Interviewer: The target is a DUF2147 domain-containing protein from Candidatus Yanofskybacteria, with this sequence: MKKEYFLKCWVGPGMFPDERSICFKDKDGNDISGFVWAGAVDEENGLVRVDICNETLDVFLVTNGGWELFMSRRVWVPKDAIVIKNKEK

The starting minibinder is: MSEAQREWLLYLYEIFHVLFPKAAGDEEKLAIAEAAAAIREILQEIKPEIAADLVREALAEMRKPGAGYEDLLAFRRRLRRVARRERAREGRQ

Co-folded model of the target and the binder:
Amino acid sequence: MKKEYFLKCWVGPGMFPDERSICFKDKDGNDISGFVWAGAVDEENGLVRVDICNETLDVFLVTNGGWELFMSRRVWVPKDAIVIKNKEK
Amino acid sequence: MSEAQREWLLYLYEIFHVLFPKAAGDEEKLAIAEAAAAIREILQEIKPEIAADLVREALAEMRKPGAGYEDLLAFRRRLRRVARRERAREGRQ
């Protein structure tokens, strides 16, 4: 059984058909925006698939291998911004 | 992709990042994203070196205090005119 992690985010169009823009808040409430592969995004539910790089009691350090957040590839987010799903058939 | 094409694409991404935080809400965020995508499509129809100069100039304007979504729309209108002139010259053969 494998867990998948998703970050709650605003989703909009990207510069290319296979790209989406995203926006979310980091651990300090700052707006973070960037672009990500369309296949990593669930537009209907406002989620982007992420990997967990590190964590503390209250926050996760998250990344997506293909996303381009302006000047950063990793960001700390509140744990309650993350949706955990178990992978199913 | 030519060096000029890579250059204007990077400038366009930067225009997006300059304007996006200024958006009044989700509706304006969507409008900015849609306008930027439309601008990219128009730039493909313009000679890359000309497109790079135009986007560089636009980025400088977007960094000024008070620049916002309306300036992005004005830039898109200018680009549509440039693209039409480029097409007309190429089609006169």

Designer: Every structure and change in binding discussed here is a computational prediction, not an experimental observation.

Interviewer: The first round puts F16M and R40D into the binder. What happens?

Designer: The modelled interface deteriorates sharply, leaving no reliable bound arrangement. Binder F16, in helix 1, originally lies against target F35. Binder R40, in helix 2, touches target M15 and F16 and hydrogen-bonds to the M15 backbone. Aspartate is shorter and cannot donate that bond, though either mutation could be responsible. The starting sequence remains the working design.

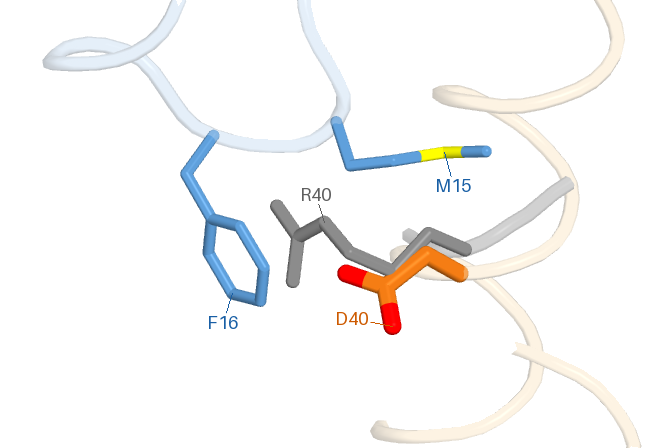
R40D is overlaid on the earlier pose near target M15 and F16, with the old side chain gray, the new one orange and target residues blue. Throughout, dashed lines are the polar contacts of just the one model drawn; some don't hold up in repeat predictions, and the text doesn't count them.

Interviewer: What about Y13F with H17T?

Designer: The calculation strongly disfavors the pair and cannot place the binder with confidence. In helix 1, Y13 contacts target M15, E19 and F35, hydrogen-bonding to E19, while H17 meets target F70. Phenylalanine lacks the bonding hydroxyl, and threonine may not reach F70.

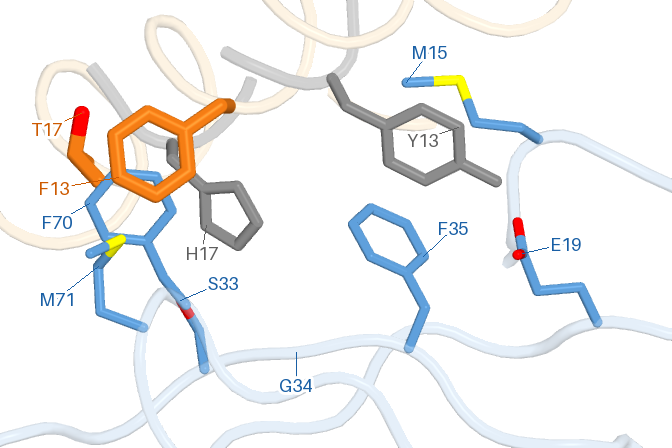
Y13F and H17T are superimposed on the earlier pose, near target M15, E19, F35 and F70.

Interviewer: How do F20W and R40K fare?

Designer: They are far inferior by the score, with no dependable pose. Binder F20, in helix 1, rests against target W10, C23 and S33, where tryptophan may be too bulky. Lysine keeps the charge at binder position 40 but shortens its reach. This round cannot separate the two effects.

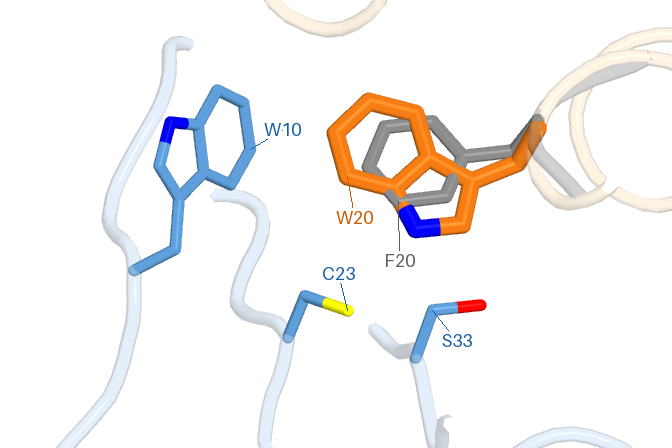
F20W is laid onto the earlier pose beside target W10, C23 and S33.

Interviewer: And A36T with R78Q?

Designer: The modelled interface improves, and both mutations enter the working design. Binder position 36, in helix 2, touches target M15 before and after, and threonine may offer that flexible side chain more surface. Position 78, in helix 4, has no consistent target contact in either form. Neither mutation is tested alone, so the credit stays unassigned.

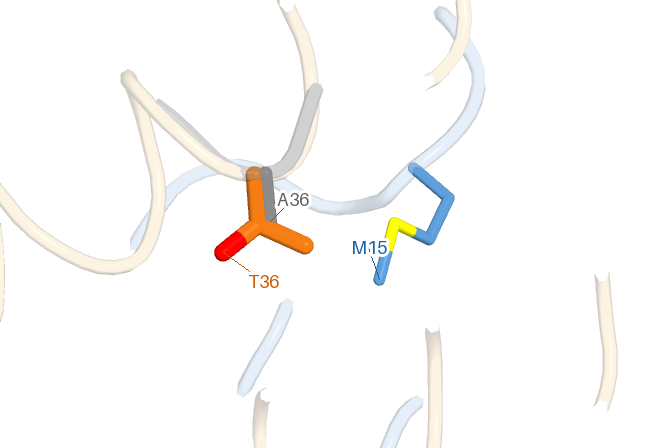
A36T is shown beside target M15.

Interviewer: What does L12Q do on that background?

Designer: It is expected to reduce affinity greatly, and the binder's placement becomes uncertain. L12, in helix 1, supplies a hydrophobic surface for target M15. Glutamine is similar in size but polar, which suggests that this spot needs a nonpolar partner for the methionine.

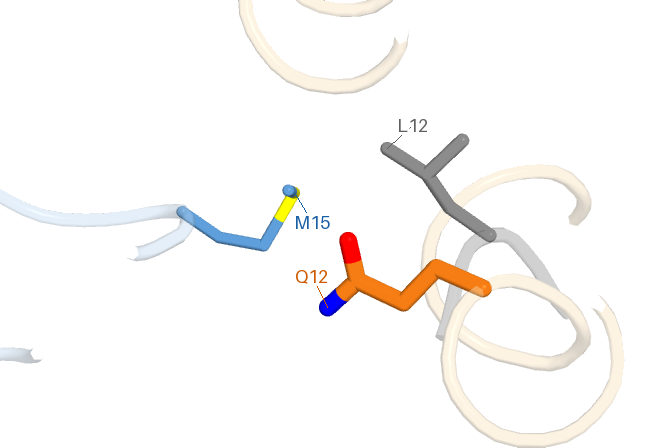
L12Q appears next to target M15.

Interviewer: How does A37S with R40K compare?

Designer: It is heavily disfavored by the calculation, and no convincing complex emerges. Binder A37, in helix 2, only grazes target G14 and M15, so a serine hydroxyl might be shielded from water without gaining a partner. Lysine could also disturb the bond from binder position 40 to the target M15 backbone.

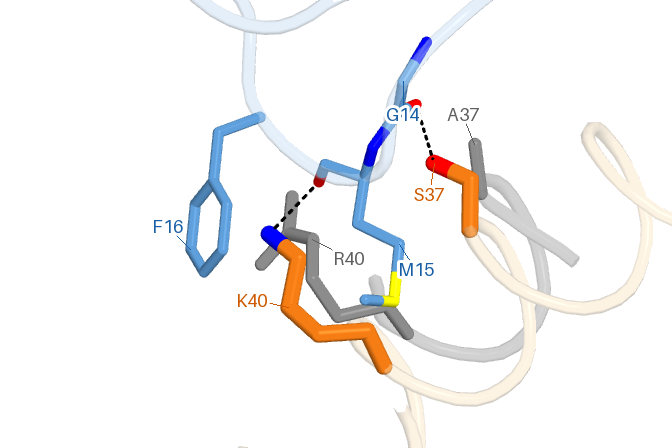
R40K and A37S are shown with target G14, M15 and F16.

Interviewer: What comes of L9F and A37M?

Designer: The modelled interface deteriorates badly, losing any trustworthy pose. Binder L9, in helix 1, leans on target F16, and binder A37 sits close to target G14 and M15. Both replacements are larger, so crowding at either site is plausible.

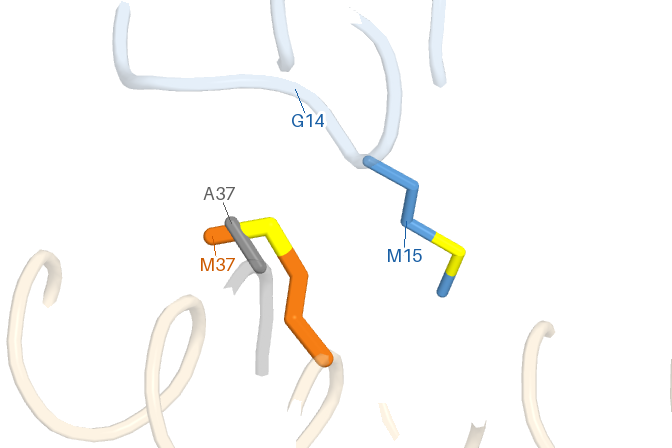
A37M is drawn beside target G14 and M15.

Interviewer: What about Y13L alone?

Designer: By the score it is far inferior, and its binding mode is unresolved. Leucine stays hydrophobic but gives up both the ring that meets target M15 and F35 and the hydroxyl that bonds to target E19. Hydrophobic character alone seems insufficient here.

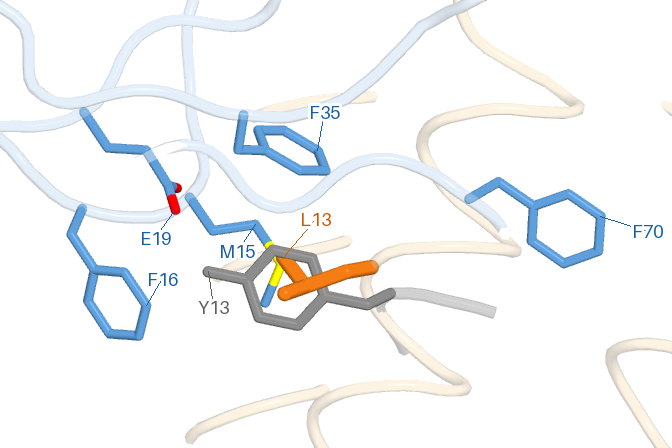
Y13L is shown among target M15, F16, E19, F35 and F70.

Interviewer: And L12A together with Y13N?

Designer: A large reduction in affinity is expected, with no reliable placement. Alanine removes most of the side chain that covers target M15. Asparagine can donate a hydrogen bond, but is probably too short to reach target E19 as tyrosine does.

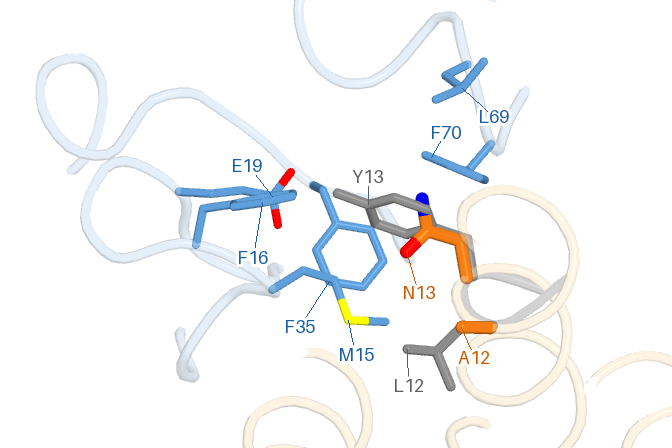
Y13N and L12A are overlaid on the earlier pose, near target M15, F16, E19 and F35.

Interviewer: This round combines F16Y and F20Y. What is the result?

Designer: The calculation disfavors it strongly and settles on no clear pose. The two binder phenylalanines cover a mostly nonpolar stretch of target, comprising F35, W10, C23 and S33. Each tyrosine adds a hydroxyl that may lack room or be costly to bury.

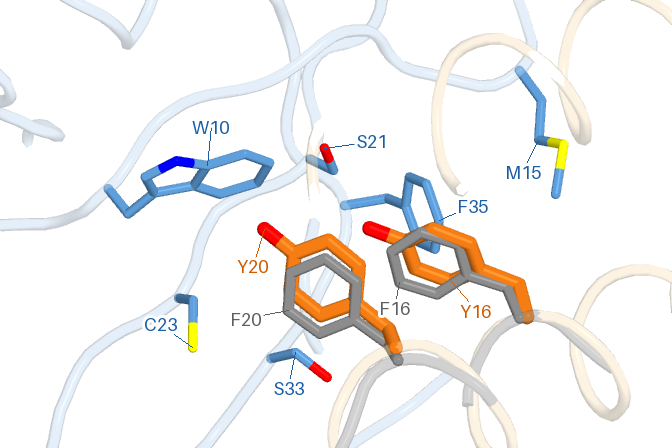
F16Y and F20Y are laid onto the earlier pose, near target W10, S21, C23, S33 and F35.

Interviewer: What follows from L10F and E34P?

Designer: The variant is inferior by the score, so it is not kept. Binder position 10, in helix 1, has no lasting target contact either way. In helix 2, E34 just brushes target P13, whereas proline sits against it. Binder F16, H17 and L30 gain contacts with target S21, S33 and W10, respectively, but binder F20, D26 and R40 lose packing against target S33, W10 and M15. Proline may distort the helix and shift the fit.

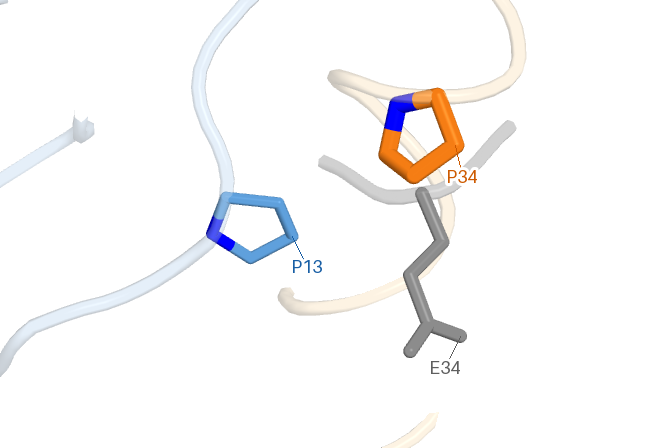
E34P appears beside target P13.

Interviewer: How about F20M with Q44E?

Designer: This pair is favored by the calculation and joins the working design. M20 keeps the contacts with target W10 and C23 but loses S33 in this model. Meanwhile, binder F16 gains target S21, and binder H17 gains target S33 and G34. Flexible methionine may let helix 1 settle against the target's strands. Position 44, in helix 2, makes no regular contact before or after, though its new charge could contribute.

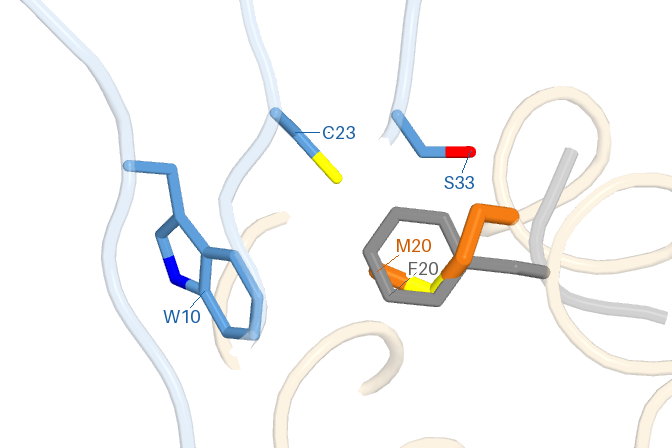
F20M is shown with target W10, C23 and S33.

Interviewer: What do D26F and E34A do?

Designer: They make the modelled interface deteriorate severely, leaving the pose in doubt. Binder D26, in helix 2, contacts target W10, and a phenyl ring may not fit where the short aspartate does. E34A replaces a residue that only skims target P13, and each mutation removes a negative charge.

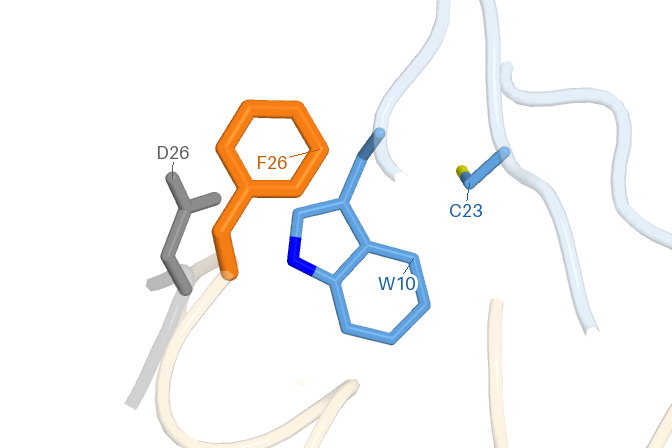
D26F is drawn near target W10 and C23.

Interviewer: What about Y13R alone?

Designer: It is expected to enhance affinity, and the working design takes it on. By this stage, binder Y13 touches target M15, F35 and E68 and hydrogen-bonds to target E19. Arginine preserves the packing against M15, F35 and E68 and forms a salt bridge with E19. Its length and positive tip probably suit this mix of hydrophobic and acidic residues, offering a polar reach that phenylalanine, leucine and asparagine lack.

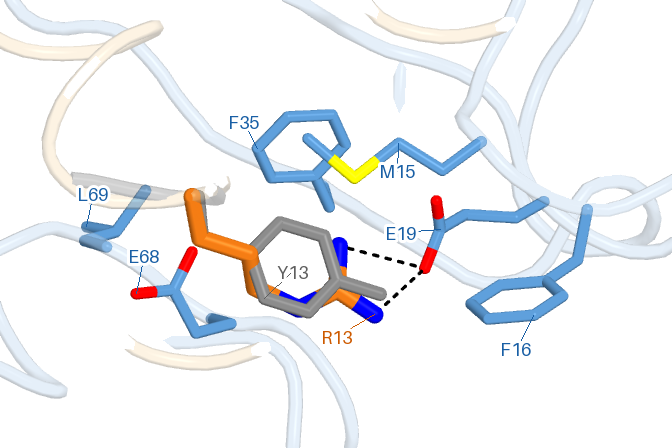
Y13R is shown among target M15, F16, E19, F35, E68 and L69.

Interviewer: And R40K by itself?

Designer: The modelled interface is essentially unchanged, and the working design keeps arginine. Lysine makes the same hydrogen bond to the target M15 backbone and the same contacts with target M15 and F16. That points toward F20W and A37S as the trouble in the earlier pairs, although those rounds use different backgrounds.

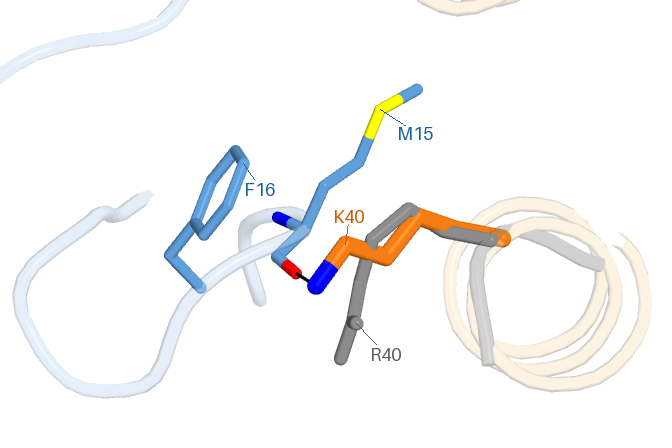
R40K appears beside target M15 and F16.

Interviewer: How do D26L and E34D turn out?

Designer: They are much inferior by the score, without a credible bound structure. Again a hydrophobic residue replaces the aspartate beside target W10, hinting that a small polar one fits better. However, aspartate at binder position 34, near target P13, could weaken helix 2, since it forms helices less readily than glutamate.

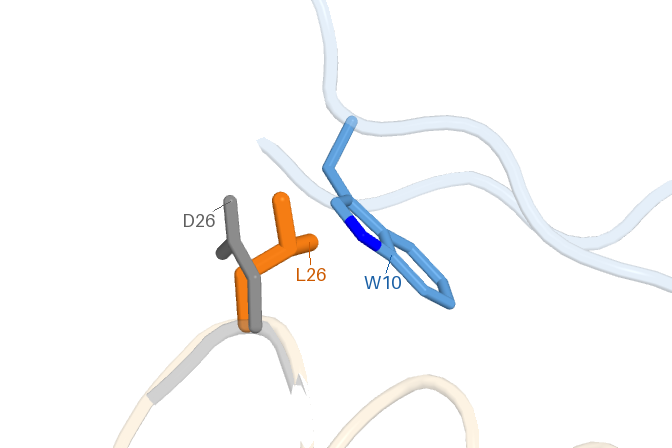
D26L is superimposed on the earlier pose beside target W10.

Interviewer: What happens with K29F and R40D?

Designer: Predicted affinity falls steeply, and the binder has no well-defined position. K29, in helix 2, lies along target W10 and C23, where a rigid ring may fit poorly. Aspartate at binder position 40 cannot donate the bond to the target M15 backbone that arginine and lysine both make. Either could account for the drop.

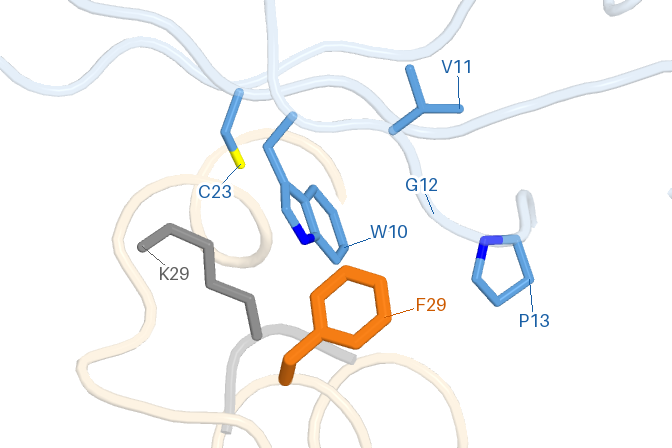
K29F is overlaid on the earlier pose near target W10, P13 and C23.

Interviewer: What does A33I do?

Designer: The calculation disfavors it by a wide margin and finds no secure pose. Binder A33, in helix 2, sets its methyl group against target P13. Branched isoleucine probably needs more room than this close approach allows.

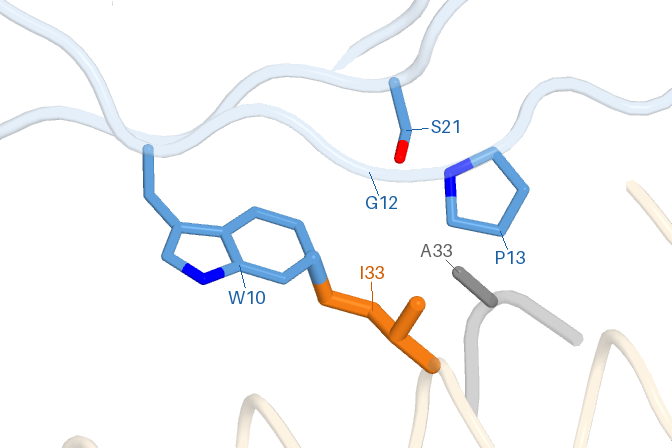
A33I is shown with target W10, G12, P13 and S21.

Interviewer: And R13L with A33M?

Designer: The modelled interface deteriorates greatly, with no reliable complex, so neither is kept. Leucine cannot form the salt bridge to target E19, and methionine adds bulk against target P13. Both explanations agree with the single mutations at these positions.

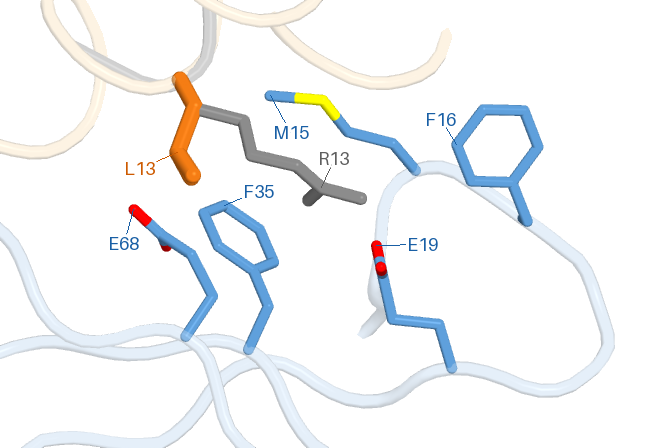
R13L is laid onto the earlier pose among target M15, F16, E19, F35 and E68.

Interviewer: Which design comes out best overall?

Designer: The one carrying Y13R, F20M, A36T, Q44E and R78Q. It is far superior to the start by the score, and its interface is predicted with confidence. Its sequence is: MSEAQREWLLYLREIFHVLMPKAAGDEEKLAIAEATAAIREILEEIKPEIAADLVREALAEMRKPGAGYEDLLAFRRQLRRVARRERAREGRQ

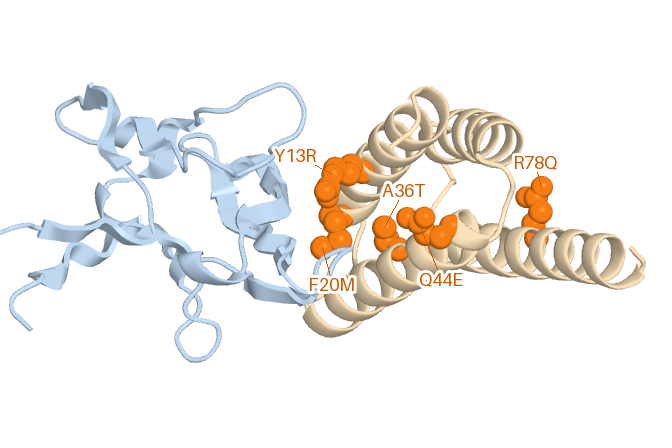
The whole final complex is shown with the target pale blue, the binder pale orange and the side chains that differ from the start as orange spheres.

Interviewer: So what does this target want from a binder?

Designer: The predictions favor two helices covering the target's M15 and F16 loop and the neighboring strands. Around that loop, they favor leucines at binder positions 9 and 12 and a long, positive hydrogen-bond donor at 40, either arginine or lysine. Threonine fits at 36, though its own contribution is unresolved.

At binder position 13, the clearest preference is for arginine, which lies against target M15, F35 and E68 while pairing with E19. In the final model, binder F16 covers target S21, S33 and F35, and binder H17 hydrogen-bonds to target S33 and E68. Flexible, nonpolar M20 on the binder meets target W10, C23 and S33. Binder D26 and K29 also adjoin target W10, while binder L30 and a small residue at 33 meet target P13.

Single mutations argue against polar glutamine at binder position 12, leucine at 13 and bulk at 33. With less certainty, because the evidence comes from pairs, the predictions also discourage tyrosine at 16, larger aromatics at 20, hydrophobic replacements at 26 and 29, proline at 34, enlarging A37, and aspartate at 40.